Client: The target is a DUF2493 domain-containing protein from Archaea.

Target sequence: MEKIDMIIHIWDGMAENGKTGAEIVAELGGKDLNRDGRVVNLVICGNSKFYDYSWLENQLDLWVEKHTYPDMIILGGASGVDFLAERWADNNNIPLAVYNEAWSKPRPDFAKDSGRPEAVSSLAKEMLTNATHMLAFPGPDSVWTKKMMEMGVQMNVPIACVELPTSGL

Starting minibinder: GKKPSKKFIVYIKRVKDKDGNLLKYKVLIHVYDLSKSPVEVEPVRFQFSPENTFEEVLEFVMKFVLEKQ

Here is the predicted structure of the unmutated complex.
């Protein structure tokens, strides 16, 4: 009989307004929280298998020390870093847009994660159209993060890239 | 025991309004198939009414995980 390999994360978070990521970006994209005449919309992306919240939290806190708080965080809705970033945004009361609409259906039959054909091909471009900055956490096998960084380069979005620590998962 | 072929990462968000009232539970389960190369991940999502107790949500999650194992 095999033992269960399971980790459970539980947290309290703010209610979503039932709006898509695109709708939230349309509503908040012009907000200037620090009154300096600029808007900071931070796209976060990273390895879909990384789950060290404490390490990620430290990196995000360091980013804020350099750049002040974002007016909004934009996430694609991927696993790992994206999901942890949602938790961090909740904990820090930062407005959050998650493009859950891009991932229209779960796969009940162990479908390949890297090939999620239900994600729209325009997702990276949509996320980055209103981005002012990108903070990327690639791992050695990160397909999604690589696509995001490539699109960010094409669209001239400033990218901060932080290598993930080696994990003994 | 033998090393399992599946790994589960379960996220349970207790969604609250600004006054602290529970509105719903959002559950995300990442099902890793470690027998595949590269490892495959399936996200599965559930939501539960605030009328459910947290124990009921956890019980549902355990049943799901045992069926998927």
């Amino acid at each position: 009989m095999e033992k269960i390999d399971m980790i459970i994360h539980i947290w309290d978070g703010m209610a979503e307004n039932g709006k898509t990521g695109a709708e939230i970006v349309a509503e908040l994209g012009g907000k200037d929280l620090n009154r300096d005449g600029r808007v900071v919309n931070l796209v976060i992306c990273g390895n879909s298998k990384f789950y060290d919240y404490s390490w990620l939290e430290n990196q995000l806190d360091l980013w804020v020390e350099k750049h002040t708080y974002p007016d909004m965080i934009i996430l694609g809705g991927a696993s790992g870093v994206d999901f942890l970033a949602e938790r961090w945004a909740d904990n820090n009361n930062i407005p959050l847009a998650v493009y859950n609409e891009a991932w229209s259906k779960p796969r009940p039959d162990f479908a390949k994660d890297s090939g999620r054909p239900e994600a729209v091909s325009s997702l990276a471009k949509e996320m980055l159209t209103n981005a002012t900055h990108m903070l990327a956490f690639p791992g050695p096998d990160s397909v999604w993060t690589k696509k995001m960084m490539e699109m960010g380069v094409q669209m001239n979005v400033p990218i901060a890239c932080v290598e993930l620590p080696t994990s003994g998962l | 025991g033998k090393k399992p072929s599946k790994k589960f990462i379960v996220y349970i968000k207790r969604v609250k309004d600004k006054d602290g009232n529970l509105l719903k539970y959002k559950v995300l389960i990442h099902v890793y198939d470690l027998s595949k190369s590269p490892v495959e991940v399936e996200p599965v999502r559930f939501q539960f009414s605030p009328e459910n107790t947290f124990e009921e949500v956890l019980e549902f999650v355990m049943k799901f995980v045992l069926e998927k194992q």

Consultant: All structures and outcomes here are computed predictions, untested by experiment.

Client: What does K7->R + H30->P do to the starting binder?

Consultant: It underperforms in silico, so the start remains the incumbent. Binder K7 rests against target D5, while H30 only grazes target Y51, S79 and G80. The variant has no reliable placement. Proline may disrupt the binder's second strand by removing a backbone hydrogen-bond donor, though neither edit is isolated.

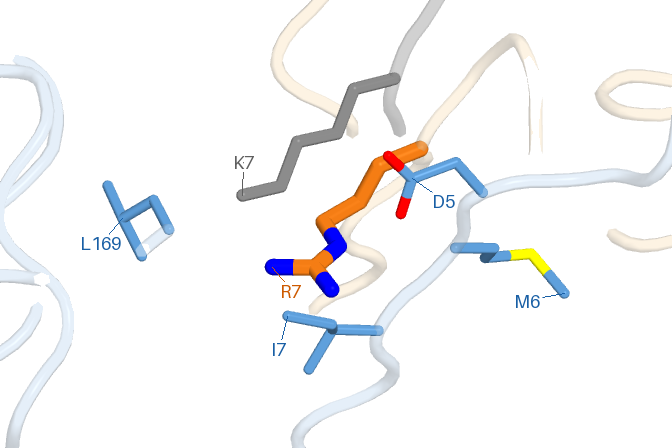
K7->R overlaid on the incumbent's pose near target D5 and M6, with the old side chain gray, the new one orange and target residues blue. Only one of the repeated predictions is pictured each time, with dashes for its possible hydrogen bonds; the text goes by what most predictions agree on, which may be fewer bonds.

Client: How about V44->Y + R45->F?

Consultant: The calculation favors this design, which becomes the incumbent. On the binder's third strand, V44 has no lasting contact, whereas Y44 lies against target A111 and K112. Binder R45 sits near the similarly charged target R116, and F45 instead meets target W103. Added packing or relief of repulsion in this pose could account for the gain.

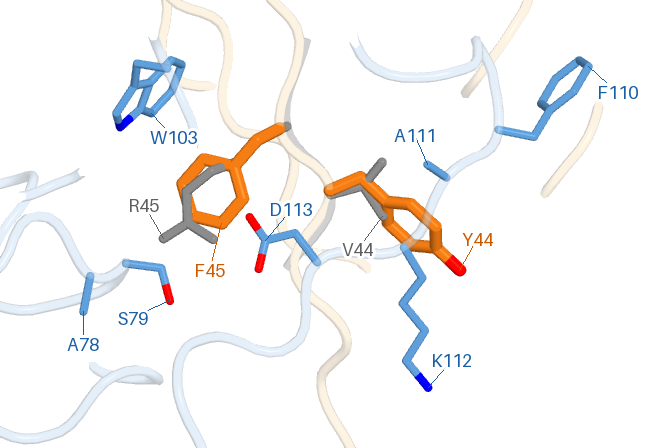
V44->Y + R45->F near target W103, A111 and K112, with the old binder overlaid on the new pose.

Client: And adding P4->R + K7->R + K26->R + Q47->G?

Consultant: That is predicted to weaken binding. Binder R7 gains a salt bridge to target D5, but position 4 loses its contact there. R26 keeps the bridge to target E86, yet leaves target W103 and approaches the positive R107. G47 gives up glutamine's packing and hydrogen bond with W103. These losses plausibly outweigh the new bridge.

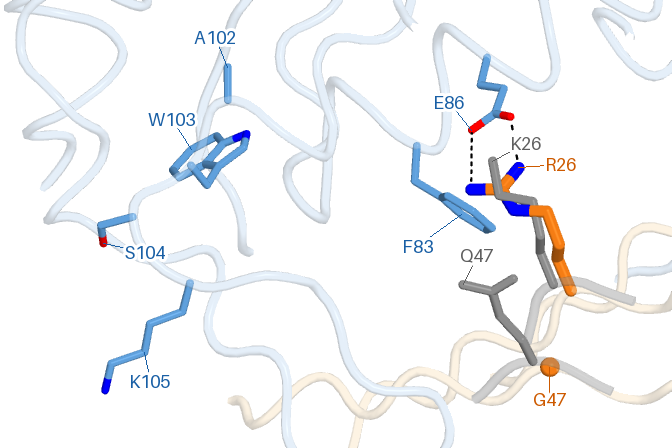
K26->R + Q47->G beside target F83, E86 and W103.

Client: What comes of R14->N + Q47->E?

Consultant: It underperforms badly in silico, leaving no dependable pose. In the incumbent, R14 pairs its backbone with target W11 and G13 and forms a salt bridge to target D12, while Q47 hydrogen-bonds to the backbone of target W103. Asparagine cannot supply that bridge, and glutamate puts a charge beside an aromatic ring, so either could contribute.

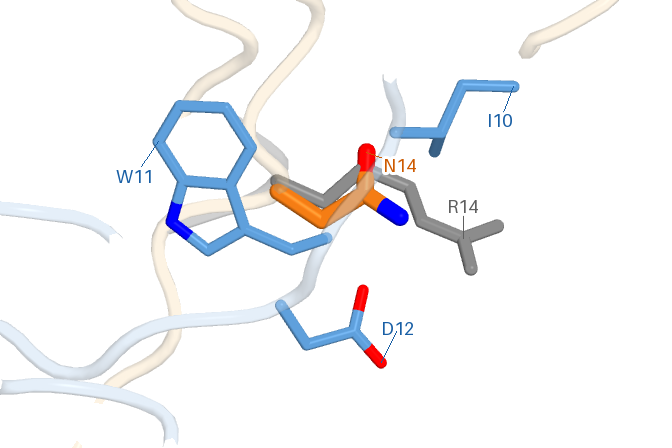
R14->N superimposed on the incumbent's pose, with target I10, W11 and D12.

Client: Where does L28->I + M62->R stand?

Consultant: It is strongly disfavored by the calculation. Binder I28 touches target S79 and F83 just as leucine does. The visible loss is on the binder's helix, where M62 lies against target M6 and arginine finds no stable partner. That suggests this spot prefers a nonpolar side chain, although isoleucine may carry its own cost.

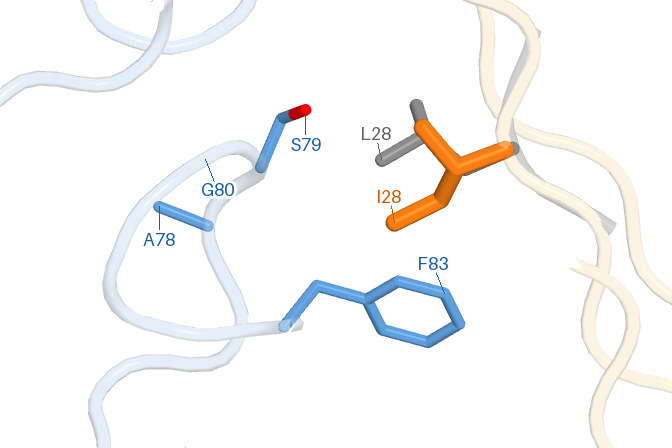
L28->I next to target S79, G80 and F83.

Client: What happens with K26->D + F64->D?

Consultant: Binding is predicted to weaken sharply, and the binder's placement becomes uncertain. Its K26 ordinarily bridges to target E86 and leans on W103, so aspartate would replace attraction with repulsion. Binder F64 only brushes target F110, but aspartate there might also destabilize the helix.

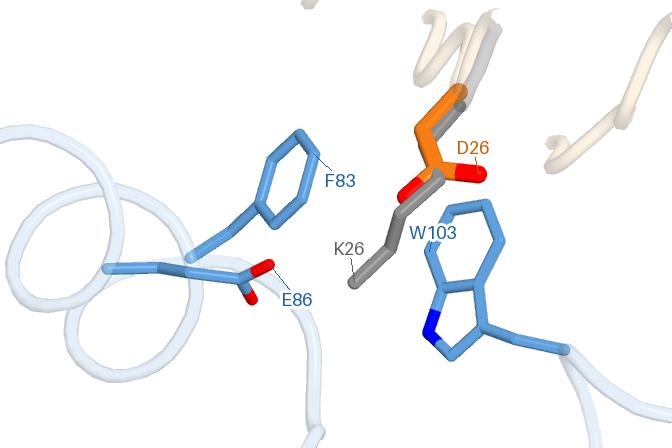
K26->D laid over the incumbent's pose, among target F83, E86 and W103.

Client: How does I9->A + R14->A + K16->R + E42->Q fare?

Consultant: This design underperforms by a wide margin in silico and has no trustworthy pose. In the incumbent, I9 touches target Y51, R14 and K16 both bridge to target D12, and E42 bridges to target K112. Arginine preserves the charge at 16, but the other edits shrink a hydrophobic contact and neutralize charged partners, which seems the likelier cost.

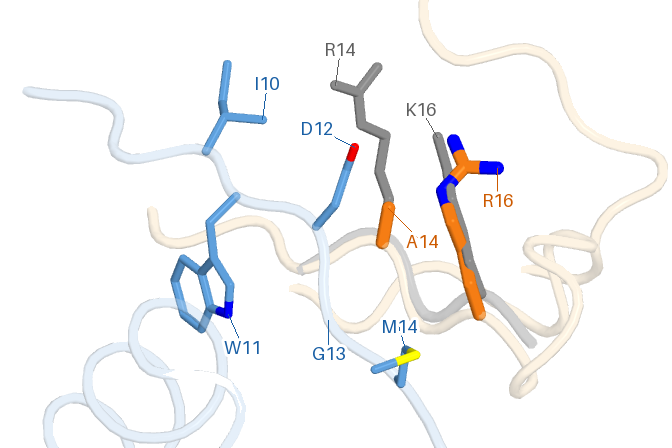
R14->A + K16->R on the incumbent's pose, near target W11, D12 and G13.

Client: And D17->V + L66->Q?

Consultant: The calculation heavily disfavors the pair, with no settled arrangement for the complex. Binder D17 is a loop residue without a persistent target contact, whereas L66 on the helix covers target I4. Polar glutamine probably suits that isoleucine poorly, though an effect of valine on the loop cannot be excluded.

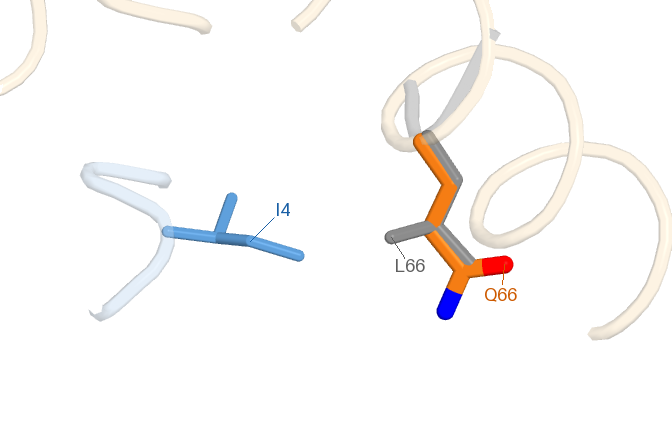
L66->Q overlaid on the incumbent's pose beside target I4.

Client: What about Y11->D + H30->A + V65->A + E67->A?

Consultant: It underperforms the incumbent in silico. Binder Y11 nestles among target H9, W11, F83 and L84. Aspartate hydrogen-bonds to W11 and bridges to target R87, but retains only F83 as a packing partner. Binder position 30 switches from target S79 to Y51, position 65 switches from target M6 to I4, and 67 stays uninvolved. Binder K26 also loses its bridge to target E86. The new polar contacts may not repay the loss of the ring.

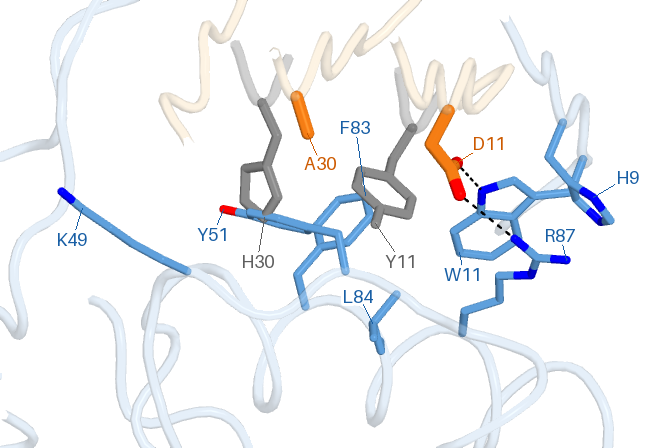
Y11->D + H30->A with target H9, W11, Y51, F83 and R87.

Client: What is the result for L28->M + F54->A?

Consultant: These edits are predicted to weaken binding greatly. Binder position 28 lets go of target S79 and F83, and position 54 loses target I10. The pose shifts, separating binder I9 from target Y51 and binder Y11 from target F83 and L84. One or both original side chains may help seat the sheet.

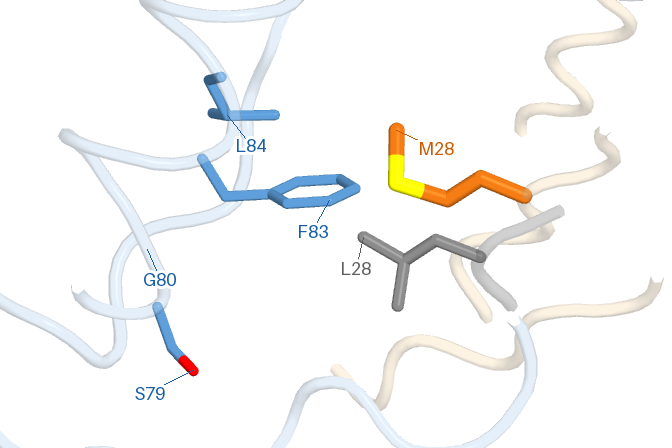
L28->M near target S79, F83 and L84.

Client: How does K16->R + Y32->F compare?

Consultant: It outperforms in silico and becomes the incumbent, retaining Y44 and F45. Binder R16 keeps lysine's salt bridge to target D12 and its backbone bonds to G13 and A15. Binder F32 stays against target Y51 but loses the hydrogen bond to the backbone of target K49. Meanwhile, binder H30 reaches Y51, and binder E42 and P43 engage K49 through a salt bridge and packing, respectively. The edited residues' own contacts don't explain the gain, though these neighboring adjustments might.

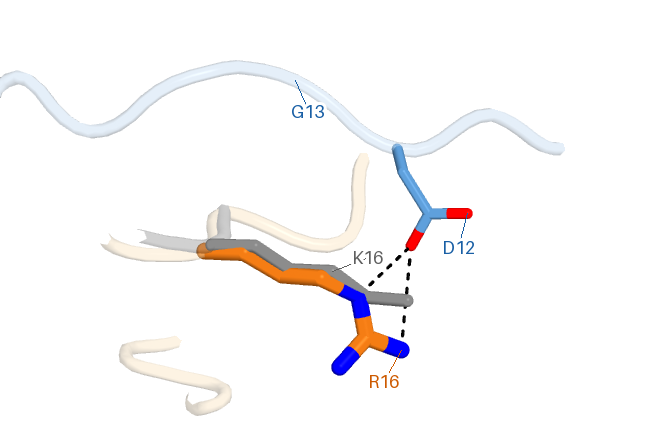
K16->R alongside target D12 and G13.

Client: From there, what does Y11->F + H30->A + Y44->F + F45->R do?

Consultant: It is predicted to strengthen binding, and all four edits carry forward. Binder F11 keeps the contacts with target H9, W11, F83 and L84, and trades a hydrogen bond to the backbone of target Y51 for packing against that residue. Binder A30 still touches Y51, while F44 only skims target D113.

The largest contact change is at binder position 45. Phenylalanine there now lies against target F83 and R107. The restored arginine instead hydrogen-bonds to target S79 and the G77 backbone, pairs its backbone with S104, rests against W103 and E118, and bridges to D113. Binder K26 and Q47 also gain contacts with W103, though those of binder E42 and P43 with target K49 disappear. Arginine seems better accommodated than at the start, perhaps because its neighbors differ, but no single edit can take the credit.

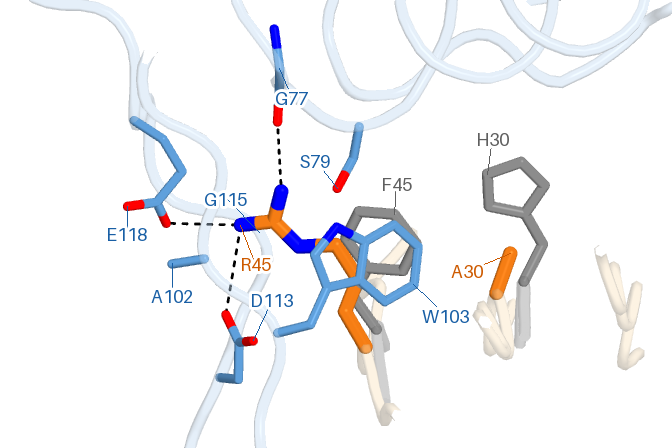
H30->A + F45->R with target G77, S79, W103, D113 and E118.

Client: What about F8->W + V15->Q + V65->M + L66->I?

Consultant: The calculation strongly disfavors it and gives no credible pose. The incumbent's F8 pairs its backbone with target D5 and I7 and joins binder V65 and L66 around target I4 and M6. Binder V15 touches target A15. Tryptophan and methionine might crowd the I4 and M6 patch despite being hydrophobic, but that is conjecture.

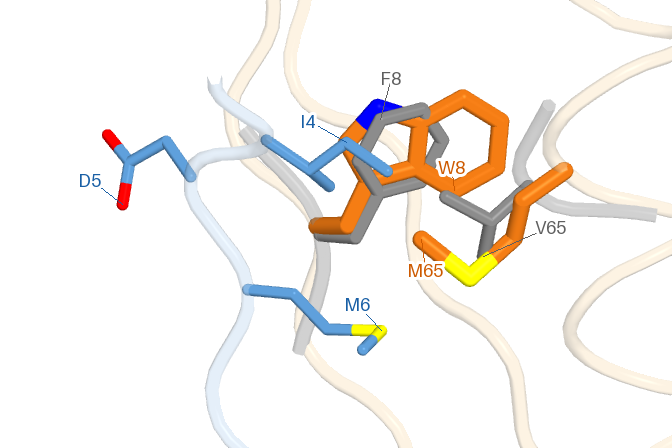
F8->W + V65->M superimposed on the incumbent's pose, by target I4, D5 and M6.

Client: And F8->Y + F11->L + I12->V + R16->K?

Consultant: In silico, it underperforms severely. Binder Y8, V12 and K16 preserve their predecessors' contacts, but L11 reaches only target H9, losing W11, Y51, F83 and L84. The pose moves, and binder K26, R45 and Q47 lose interactions with target W103 or S79. The missing ring at 11 is the leading suspect, consistent with the aspartate design.

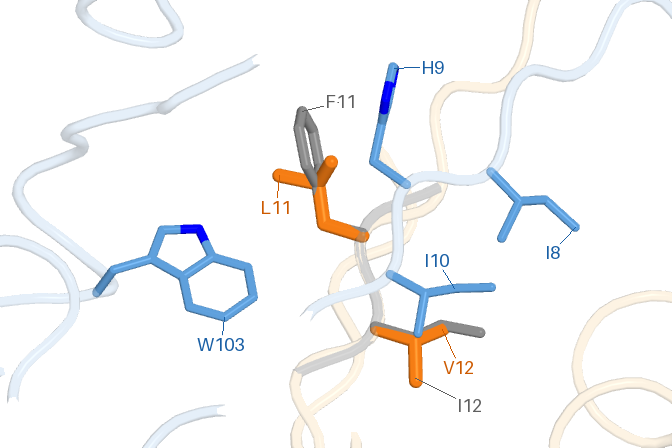
F11->L + I12->V near target I8, H9 and I10, with the old binder laid over the new pose.

Client: How does R45->M + L66->E turn out?

Consultant: It is predicted to weaken binding substantially, with no clear placement for the variant. Methionine cannot reproduce the side-chain hydrogen bonds of binder R45 or its bridge to target D113. Glutamate at 66 would set a charge against the nonpolar target I4. Either could be costly.

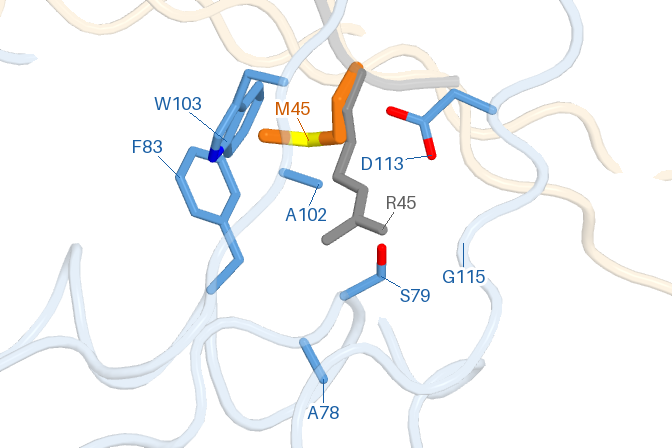
R45->M on the incumbent's pose, surrounded by target S79, W103 and D113.

Client: What follows from V15->L + F46->L?

Consultant: This design is heavily disfavored by the calculation, and its pose is unresolved. Binder V15 contacts target A15, and binder F46 lies against target P106. Both replacements remain hydrophobic, so shape may matter: aromatic rings often stack well on proline, and leucine is bulkier than valine.

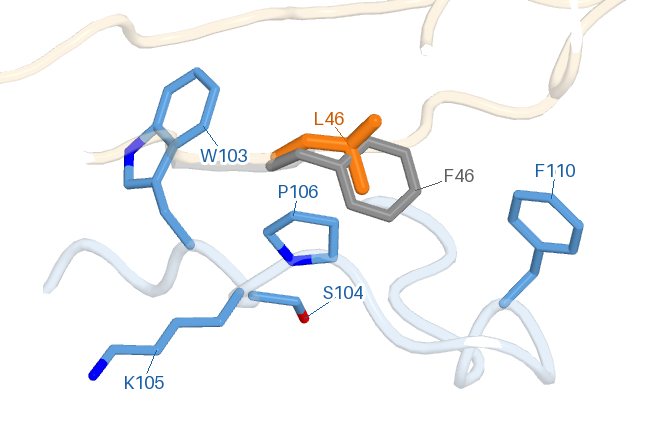
F46->L overlaid on the incumbent's pose near target W103, P106 and F110.

Client: And K6->T + R16->Y + V41->A + R45->L?

Consultant: It greatly underperforms in silico and cannot be placed with confidence. Binder K6 hardly reaches target D5, but R16 bridges to target D12, V41 touches target Y51, and R45 holds the polar network around target S79 and D113. Removing both arginines plausibly hurts, and the smaller alanine may add to the loss.

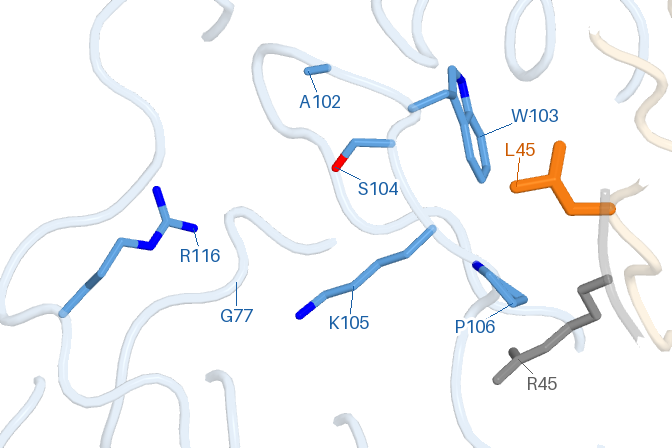
R45->L with target G77, W103, S104 and R116.

Client: Which design comes out best overall?

Consultant: The incumbent carrying Y11->F + K16->R + H30->A + Y32->F + V44->F, with position 45 back to its original arginine. It far outperforms the start in silico, and its interface is confidently predicted.

Final sequence: GKKPSKKFIVFIKRVRDKDGNLLKYKVLIAVFDLSKSPVEVEPFRFQFSPENTFEEVLEFVMKFVLEKQ

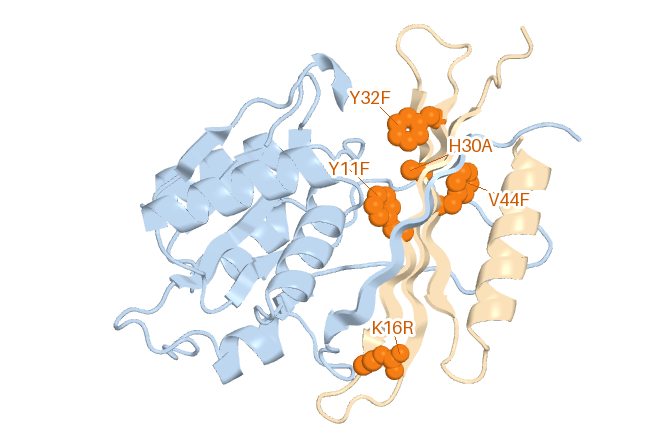
The final complex, with the target pale blue, the binder pale orange and side chains that differ from the start as orange spheres.

Client: What does this target want from a binder?

Consultant: The predictions favor a strand, binder positions 8 to 16, whose backbone pairs along target D5 to A15. They favor an aromatic ring at 11 among target H9, W11, Y51, F83 and L84, with nonpolar binder residues at 28, 30, 32 and 41 around Y51. Positive side chains at 13, 14, 16 and 26 complement target D12, E86 and D90. In the final setting, binder R45 and Q47 hold the target loop around W103, and binder F46 covers P106. On the helix, hydrophobic residues at 54, 62, 65 and 66 meet target I10, M6 and I4.

Because the edits come in groups, each preference is an inference. The calculation tends to disfavor proline within the sheet, loss of the positive charges facing target acids, polar residues against target I4 and M6, and smaller aliphatic replacements for the binder's rings at 11, 46 and 54.